Engineer: A phenylalanine sits amid the hydrophobic helical stretch of this site, on a STAS domain-containing protein from Micrococcales. The binder is an 88-residue miniprotein.

Target: MADANSSDSPPPAVPDHSGSVHALLESGCTRLVLSGEIDLALNSELTEAVADAEAAGLPVQVDARHVTFMDSSGIALLARLASRTPGRLTLIKPPDVVRFLLEVTRIGEMVDIVDSVVPAPAAPVPPDPA

Starting binder: SGKSPEELLKEANDLINEVFRKALKMKNISPELKEDMKKIFEKFEKSAERYAELVLKEMTEEEREELIEELEELKEIIKEIIEEYLGN

Predicted structure:
Amino acid sequence: MADANSSDSPPPAVPDHSGSVHALLESGCTRLVLSGEIDLALNSELTEAVADAEAAGLPVQVDARHVTFMDSSGIALLARLASRTPGRLTLIKPPDVVRFLLEVTRIGEMVDIVDSVVPAPAAPVPPDPA
Amino acid sequence: SGKSPEELLKEANDLINEVFRKALKMKNISPELKEDMKKIFEKFEKSAERYAELVLKEMTEEEREELIEELEELKEIIKEIIEEYLGN
């Protein structure tokens, strides 16, 4: 139990050479900020971020503007988020590589892509049909 | 094989990533390759989710062997896609 407090130590930046994920609680949504290469090396951090988002019970906005690549594990994370959190998953400014991967998988049908940070929707928005 | 499910999951992930990276360079992929990419991704997604759940609840021997077989089969499917479409 006491050892759980050492998670404040600096080791969380171990895989900073490839990518990162940070969860922020904002007004009416959970925002996940992804950077760099999103791959299996981040699996524990991504799994924790999904668990945190699910526990918060709010719509999720994934800020992907600084993602340089996302592999199958990252796409699988987006699928888990979309299925386990309320509303449609919002994906902010994904780069072309992420857009391509969403097209070749079925996950693009589960997400709304936007070009700017969007407040959590207060009412149903007419979505693009997936 | 004596590989753990964790090792096999990483190997399958590496193989799928190879498919994805090569397909990105093609810009225009065939409908057949696109459908195969969807299928291997779906299989990988289910296996990765299953693995994460089983780690949390302590995997039984039977569950471990089923996941190993599933991942070994998936790896072979991905290798065939690489050979067929991507010039290995």
């Amino acid at each position: 139990m006491a050892d759980a407090n050492s998670s404040d130590s600096p080791p969380p930046a171990v895989p900073d050479h490839s990518g990162s994920v940070h969860a922020l609680l904002e007004s009416g949504c959970t925002r996940l900020v992804l950077s760099g290469e999103i791959d299996l090396a981040l699996n524990s951090e991504l799994t924790e971020a999904v668990a945190d988002a699910e526990a918060a019970g709010l719509p999720v906005q994934v800020d992907a503007r600084h993602v340089t690549f996302m592999d199958s594990s990252g796409i699988a994370l987006l699928a888990r988020l979309a299925s386990r959190t309320p509303g449609r998953l919002t994906l902010i400014k994904p780069p072309d590589v992420v857009r391509f991967l969403l097209e070749v998988t079925r996950i693009g049908e589960m997400v709304d892509i936007v070009d700017s940070v969007v407040p959590a929707p207060a009412a149903p928005v007419p979505p693009d049909p997936a | 094989s004596g590989k753990s499910p964790e090792e096999l999951l990483k190997e399958a992930n590496d193989l799928i990533n190879e498919v994805f990276r090569k397909a990105l360079k093609m810009k225009n992929i065939s409908p057949e390759l696109k459908e195969d990419m969807k299928k291997i991704f779906e299989k990988f997604e289910k296996s990765a989710e299953r693995y994460a759940e089983l780690v949390l609840k302590e995997m039984t021997e039977e569950e471990r062997e089923e996941l190993i077989e599933e991942l070994e089969e998936l790896k072979e499917i991905i290798k065939e896609i690489i050979e067929e479409y991507l010039g290995n």

Analyst: That is target Phe100. All structures and binding effects here are a model's educated guesses, not measurements.

Engineer: The first step is N13D, N17S, A23I and E49M. Binder Asn13 and Asn17 hydrogen-bond to target Ser72, Ala23 touches Phe100, and Glu49 pairs with Arg84. Keep or drop?

Analyst: Drop; predicted binding suffers, and no reliable pose emerges. Asp13 may be repelled by target Asp71, though any change could contribute.

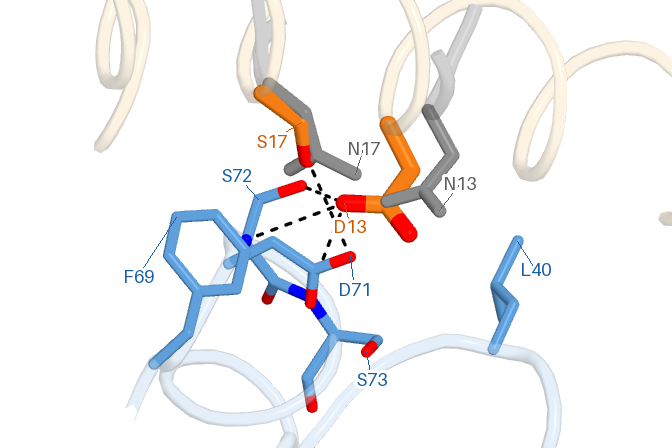
N13D and N17S near Asp71 and Ser72, with old side chains gray, new ones orange and target residues blue. Only one of the repeated predictions is pictured each time, with dashes for its possible hydrogen bonds; a bond that most other predictions lack is treated as absent in the text.

Engineer: F20T and I82R? Binder Phe20 rests on target Ser72 and Leu101; Ile82 makes no lasting contact. Gain, loss or neutral?

Analyst: A large predicted gain, making this the current lead. Thr20 meets target Phe69 and Phe100, while binder Phe41 shifts onto Leu101 and Val104. A smaller side chain may let the helices settle differently, though Arg82, off the interface, could also matter.

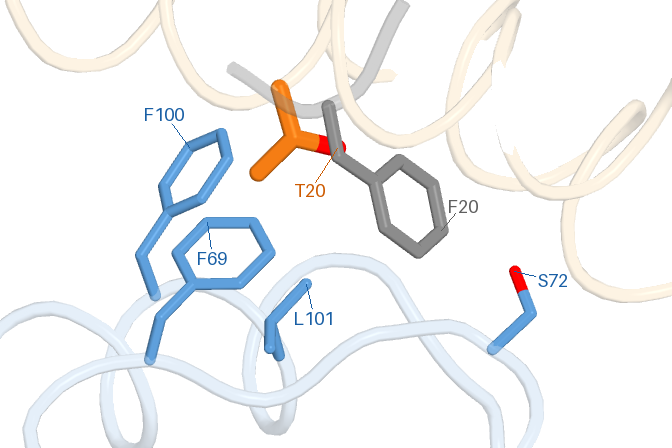
F20T among target Phe69, Ser72, Phe100 and Leu101.

Engineer: K34H and F44Y? Binder Lys34 forms a salt bridge with target Glu103, and Phe44 touches Ser72. Up, down or flat?

Analyst: Down, in the prediction. His34 hydrogen-bonds to Glu103 without the salt bridge, and Tyr44 loses its hold. Either could be the cost.

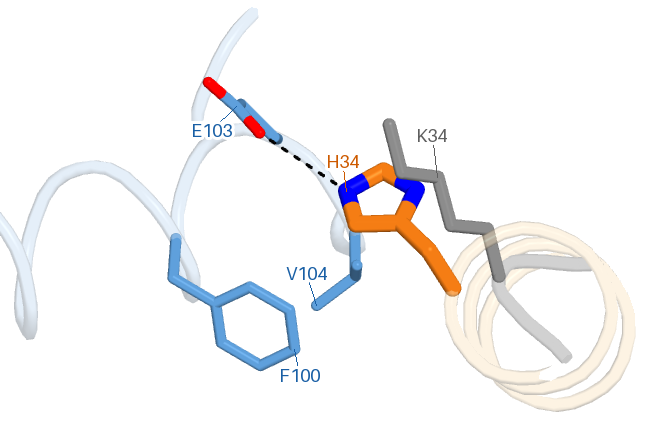
K34H beside target Phe100, Glu103 and Val104.

Engineer: F41N and E53P? Binder Phe41 covers target Leu101, Val104 and Thr105; Glu53 is now off the interface. Does the modelled complex tighten or loosen?

Analyst: Neither, so the lead stays. Asn41 hydrogen-bonds to target Ser72 and the Val104 backbone, perhaps offsetting the lost ring.

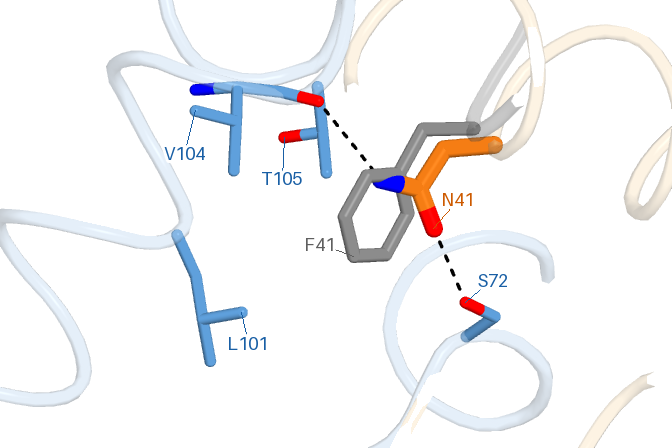
F41N with target Ser72, Val104 and Thr105.

Engineer: N13M, I16L, T20R and F41L? Binder Asn13 hydrogen-bonds to target Asp71 and Ser72, Ile16 has no steady partner, and Thr20 and Phe41 meet the hydrophobic patch. Keep them?

Analyst: Drop them; predicted binding suffers badly, with no dependable pose. Methionine cannot reproduce those hydrogen bonds, and arginine may fit the patch poorly.

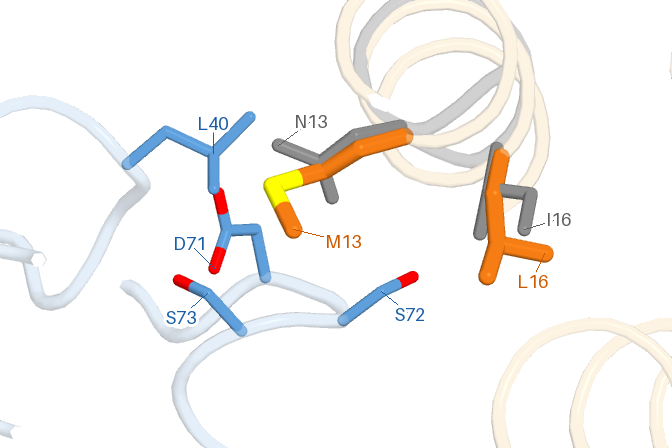
N13M and I16L overlaid on the earlier pose, near target Leu40, Asp71 and Ser72.

Engineer: N13R, N17L, L24M and E53Q? Binder Asn13 holds target Asp71 and Ser72, Asn17 touches Phe69, Leu24 touches Val97 and Phe100, and Glu53 is free. Your label?

Analyst: A large predicted loss, with the placement uncertain. Replacing Asn13 is a recurring suspect, but never the only change.

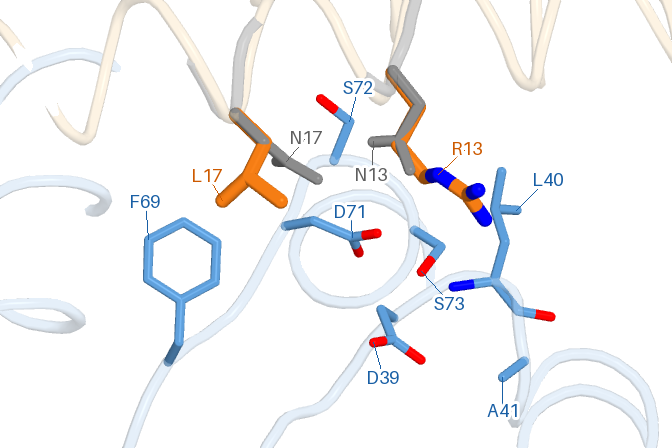
N13R and N17L overlaid on the earlier pose, near target Phe69, Asp71 and Ser72.

Engineer: S1N, R21K and L24A? Binder Ser1 is free, Arg21 lies on target Phe69, and Leu24 on Val97 and Phe100. Which direction?

Analyst: Far down, the model says, with no convincing pose. Alanine probably leaves a hydrophobic gap, and lysine lacks arginine's flat face for lying against a ring.

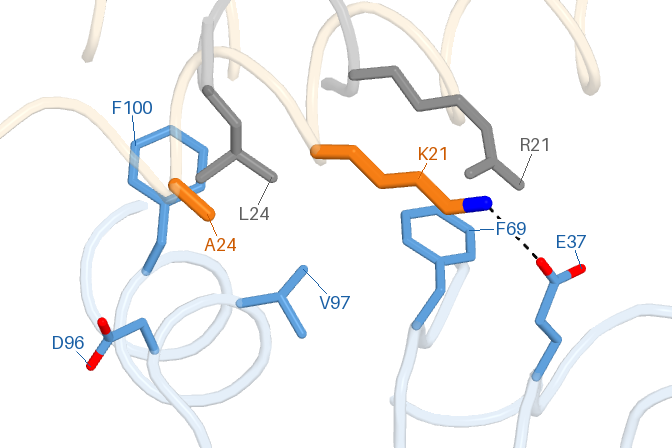
L24A and R21K near target Phe69, Val97 and Phe100.

Engineer: I29P, K38R, F41Y and E45W? Binder Ile29 touches target Phe100, Lys38 and Phe41 share Val104, and Glu45 grazes Ala79. Tighter or looser?

Analyst: About unchanged in the model, so the lead stands. Tyr41 keeps target Leu101, and Trp45 reaches Ile75, Ala76 and Ile107. That packing may be offset by Pro29 slipping from Phe100 and Arg38 nearing the like-charged target Arg106.

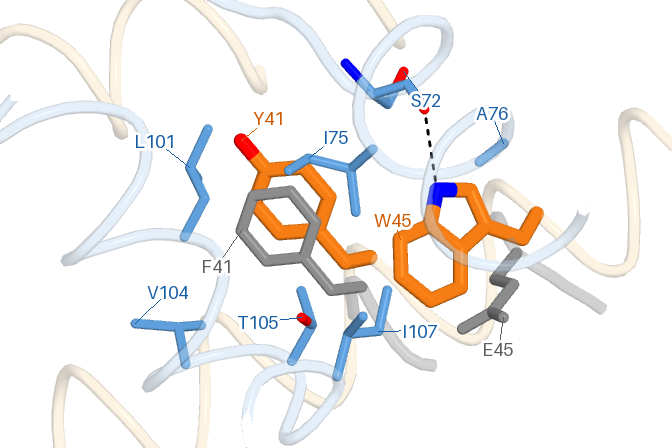
F41Y and E45W with target Ser72, Ile75, Leu101 and Thr105.

Engineer: N13Q, F41A, E42N and E49K? Binder Asn13 bonds to target Asp71 and Ser72, Phe41 covers Leu101, Glu42 pairs with Arg106, and Glu49 is free. Worth keeping?

Analyst: No; expected binding falls sharply, and no pose is trustworthy. Glutamine may be too long for those bonds, while alanine offers little packing.

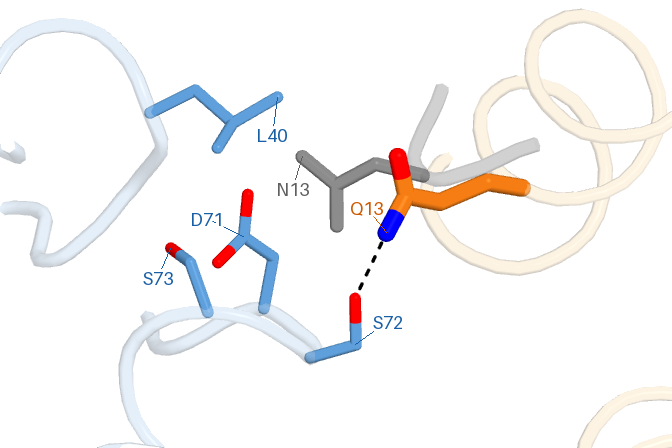
N13Q near target Leu40, Asp71 and Ser72.

Engineer: N17A, K79R and E84K? Binder Asn17 touches target Phe69; the others, on the third helix, have no steady partners. Gain, loss or neutral?

Analyst: A predicted gain, and this becomes the current lead. Ala17 still touches Phe69. Alanine favors helices and suits a nonpolar neighbor, but the contacts don't clearly explain the result.

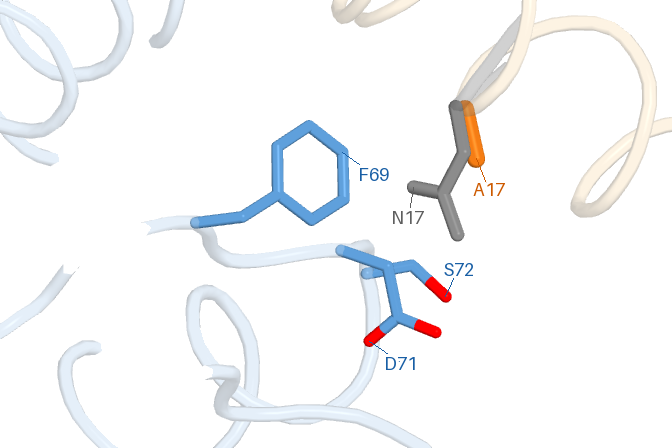
N17A near target Phe69, Asp71 and Ser72.

Engineer: L24M, E45F, L56A and E62K? Binder Leu24 touches target Phe69, Val97 and Phe100, and Glu45 pairs with Arg106; the others are off the interface. Up, down or flat?

Analyst: Predicted up, so all carry forward. Met24 trades Phe69 for target Asp96, Phe45 settles on Ser72 and Ile75, and binder Thr20 reaches Leu101. Broader packing plausibly outweighs the lost salt bridge. Met24 also appears in an earlier losing variant, so context matters.

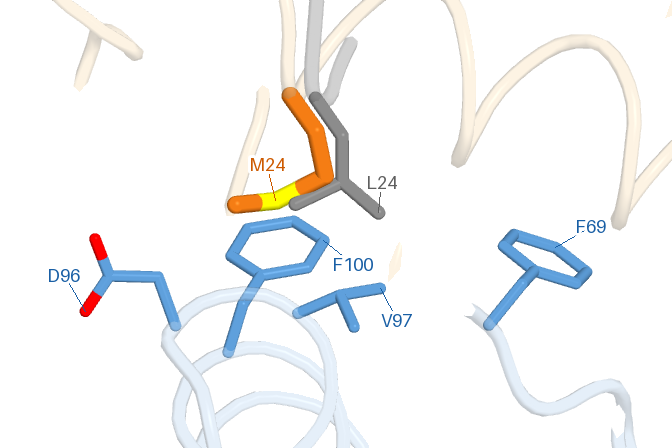
L24M with target Phe69, Asp96, Val97 and Phe100.

Engineer: A17G, K34E and K38R? Binder Ala17 touches target Phe69, Lys34 pairs with Glu103, and Lys38 touches Val104. What happens to the complex?

Analyst: It loosens greatly in the model. All the new residues merely graze the target. Glu34 probably repels Glu103, and glycine may weaken the helix.

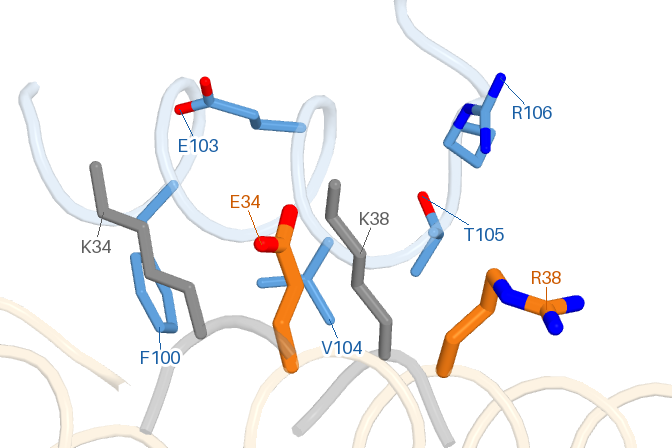
K34E and K38R near target Glu103, Val104 and Arg106.

Engineer: M37E and K38Y? Binder Met37 lies on target Phe100 and Val104, and Lys38 on Val104. Keep or drop?

Analyst: Drop; predicted binding suffers heavily. Tyr38 spreads across target Val104, Thr105 and Arg106, but Glu37 hardly makes contact. A carboxylate likely suits that greasy surface poorly.

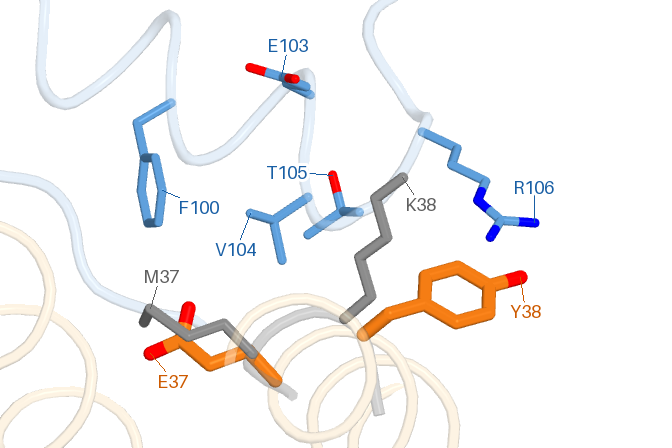
K38Y and M37E near target Phe100, Val104 and Arg106.

Engineer: F41H and F45Q? Binder Phe41 covers target Leu101, Val104 and Thr105, and Phe45 covers Ser72 and Ile75. How would you label it?

Analyst: A large computed loss. His41 hydrogen-bonds to Ser72, which binder Asn13 no longer does, and Gln45 touches only Ala76. Since Asn41 is tolerated earlier, polarity at 41 alone is an unlikely explanation; losing both phenylalanines may matter more.

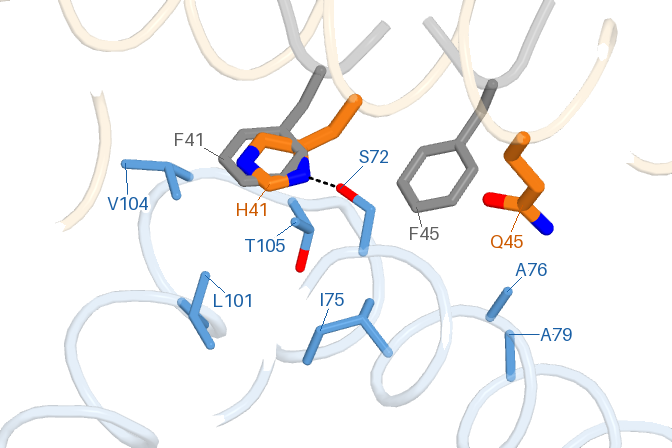
F41H and F45Q with target Ser72, Ile75, Ala76 and Thr105.

Engineer: R21E, K34Q, F41L and F45D? Binder Arg21 and Lys34 pair with target Glu37 and Glu103; the phenylalanines cover Leu101 and Ile75. Which way?

Analyst: Predicted far down. The pose shifts, both salt bridges vanish, and binder Ala17 and Thr20 leave target Phe69. Asp45 pairs with target Arg80, apparently too little compensation.

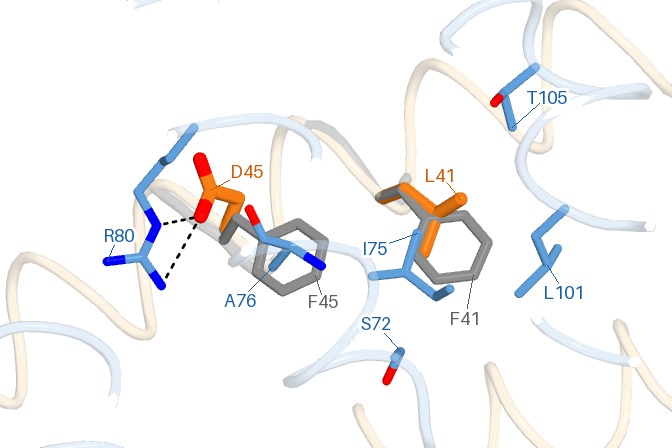
F41L and F45D near target Ile75, Arg80 and Leu101, with the old binder overlaid on the new pose.

Engineer: A17F, T20W, M37I and F45Y? Binder Ala17 and Thr20 touch target Phe69, Met37 touches Phe100 and Val104, and Phe45 touches Ser72 and Ile75. Tighter or looser?

Analyst: Much looser, as modelled. Trp20 hydrogen-bonds to the target Met70 backbone, but the pose moves and binder Asn13 loses its hydrogen bonds. The bulky rings may displace the first helix.

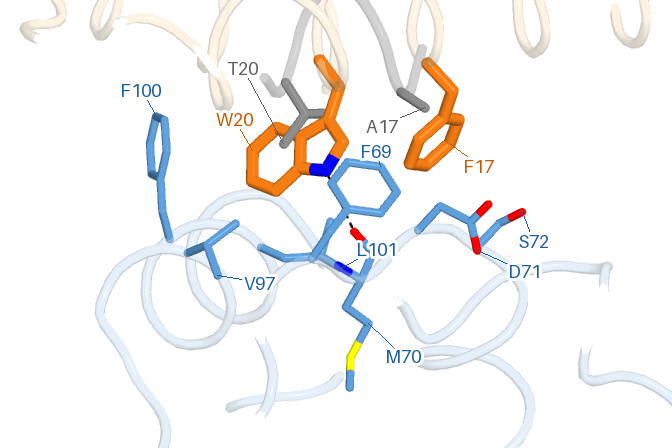
T20W and A17F with target Phe69, Met70, Asp71 and Phe100.

Engineer: T20L, M26N, L33A and F41I? Binder Thr20 touches target Phe69, Phe100 and Leu101, and Phe41 covers Leu101, Val104 and Thr105; the others lack steady partners. Would you keep these?

Analyst: No; predicted binding drops steeply. Leu20 adds target Val97, but Ile41 retains only Val104, and binder Asn13 loses its Ser72 bond. Extra packing at one spot seemingly cannot rescue the overall fit.

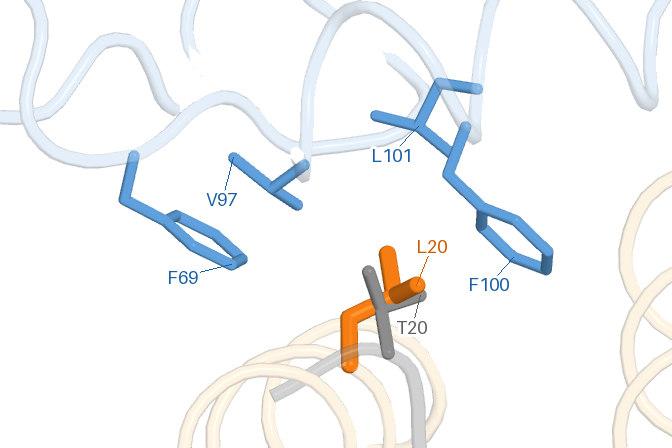
T20L among target Phe69, Val97, Phe100 and Leu101.

Engineer: M24R, K34R, F41M and F45W? Binder Met24 touches target Asp96, Val97 and Phe100, Lys34 pairs with Glu103, and the phenylalanines cover Leu101 and Ile75. Gain, loss or neutral?

Analyst: A large predicted loss, without a credible pose. Arg24 may put charge against hydrophobic residues, but the cause is unresolved.

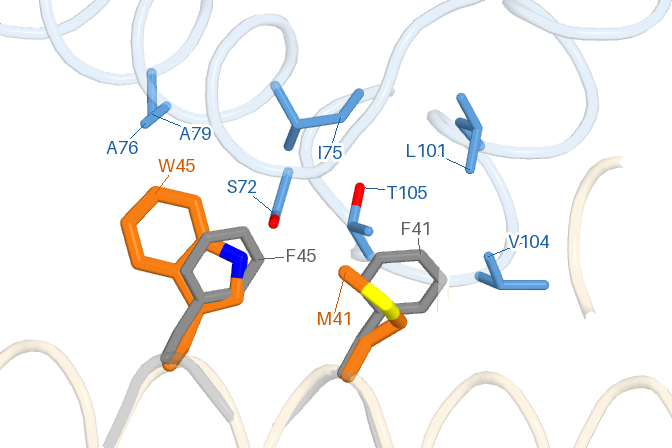
F45W and F41M overlaid on the earlier pose, near target Ile75, Leu101 and Thr105.

Engineer: Which design is best overall?

Analyst: The current lead, with N17A, F20T, L24M, E45F, L56A, E62K, K79R, I82R and E84K. It has a confidently modelled interface and is predicted to bind far better than the start.

Final binder: SGKSPEELLKEANDLIAEVTRKAMKMKNISPELKEDMKKIFEKFFKSAERYAELVAKEMTEKEREELIEELEELKEIIREIREKYLGN

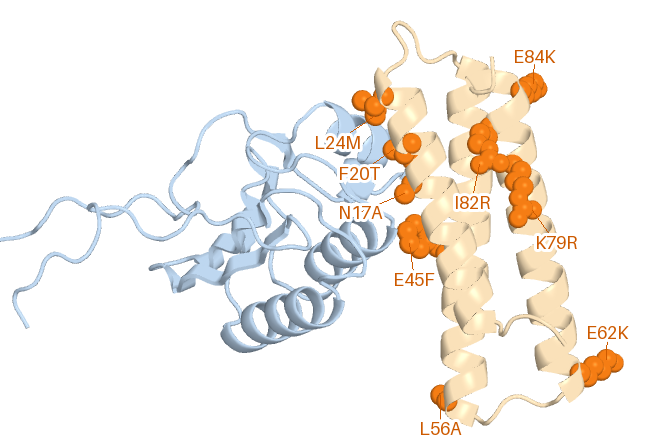
The final complex, with the target pale blue, the binder pale orange and changed side chains as orange spheres.

Engineer: What does this target want from a binder?

Analyst: The predictions favor small binder residues, Ala17 and Thr20, against target Phe69, and hydrophobic Met24, Ile29 and Met37 around Phe100. Binder Phe41 and Phe45 cover target Leu101, Val104 and Ile75, though 41 allows some substitutions. Polar anchors complete the interface: binder Asn13 to target Asp71 and Ser72, Arg21 to Glu37, and Lys34 to Glu103.

Changes come in groups, so individual credit is uncertain. Still, the predictions argue against replacing Asn13, adding bulk at 20, acids at 21 or 34, charges at 24 or 37, and making both 41 and 45 polar.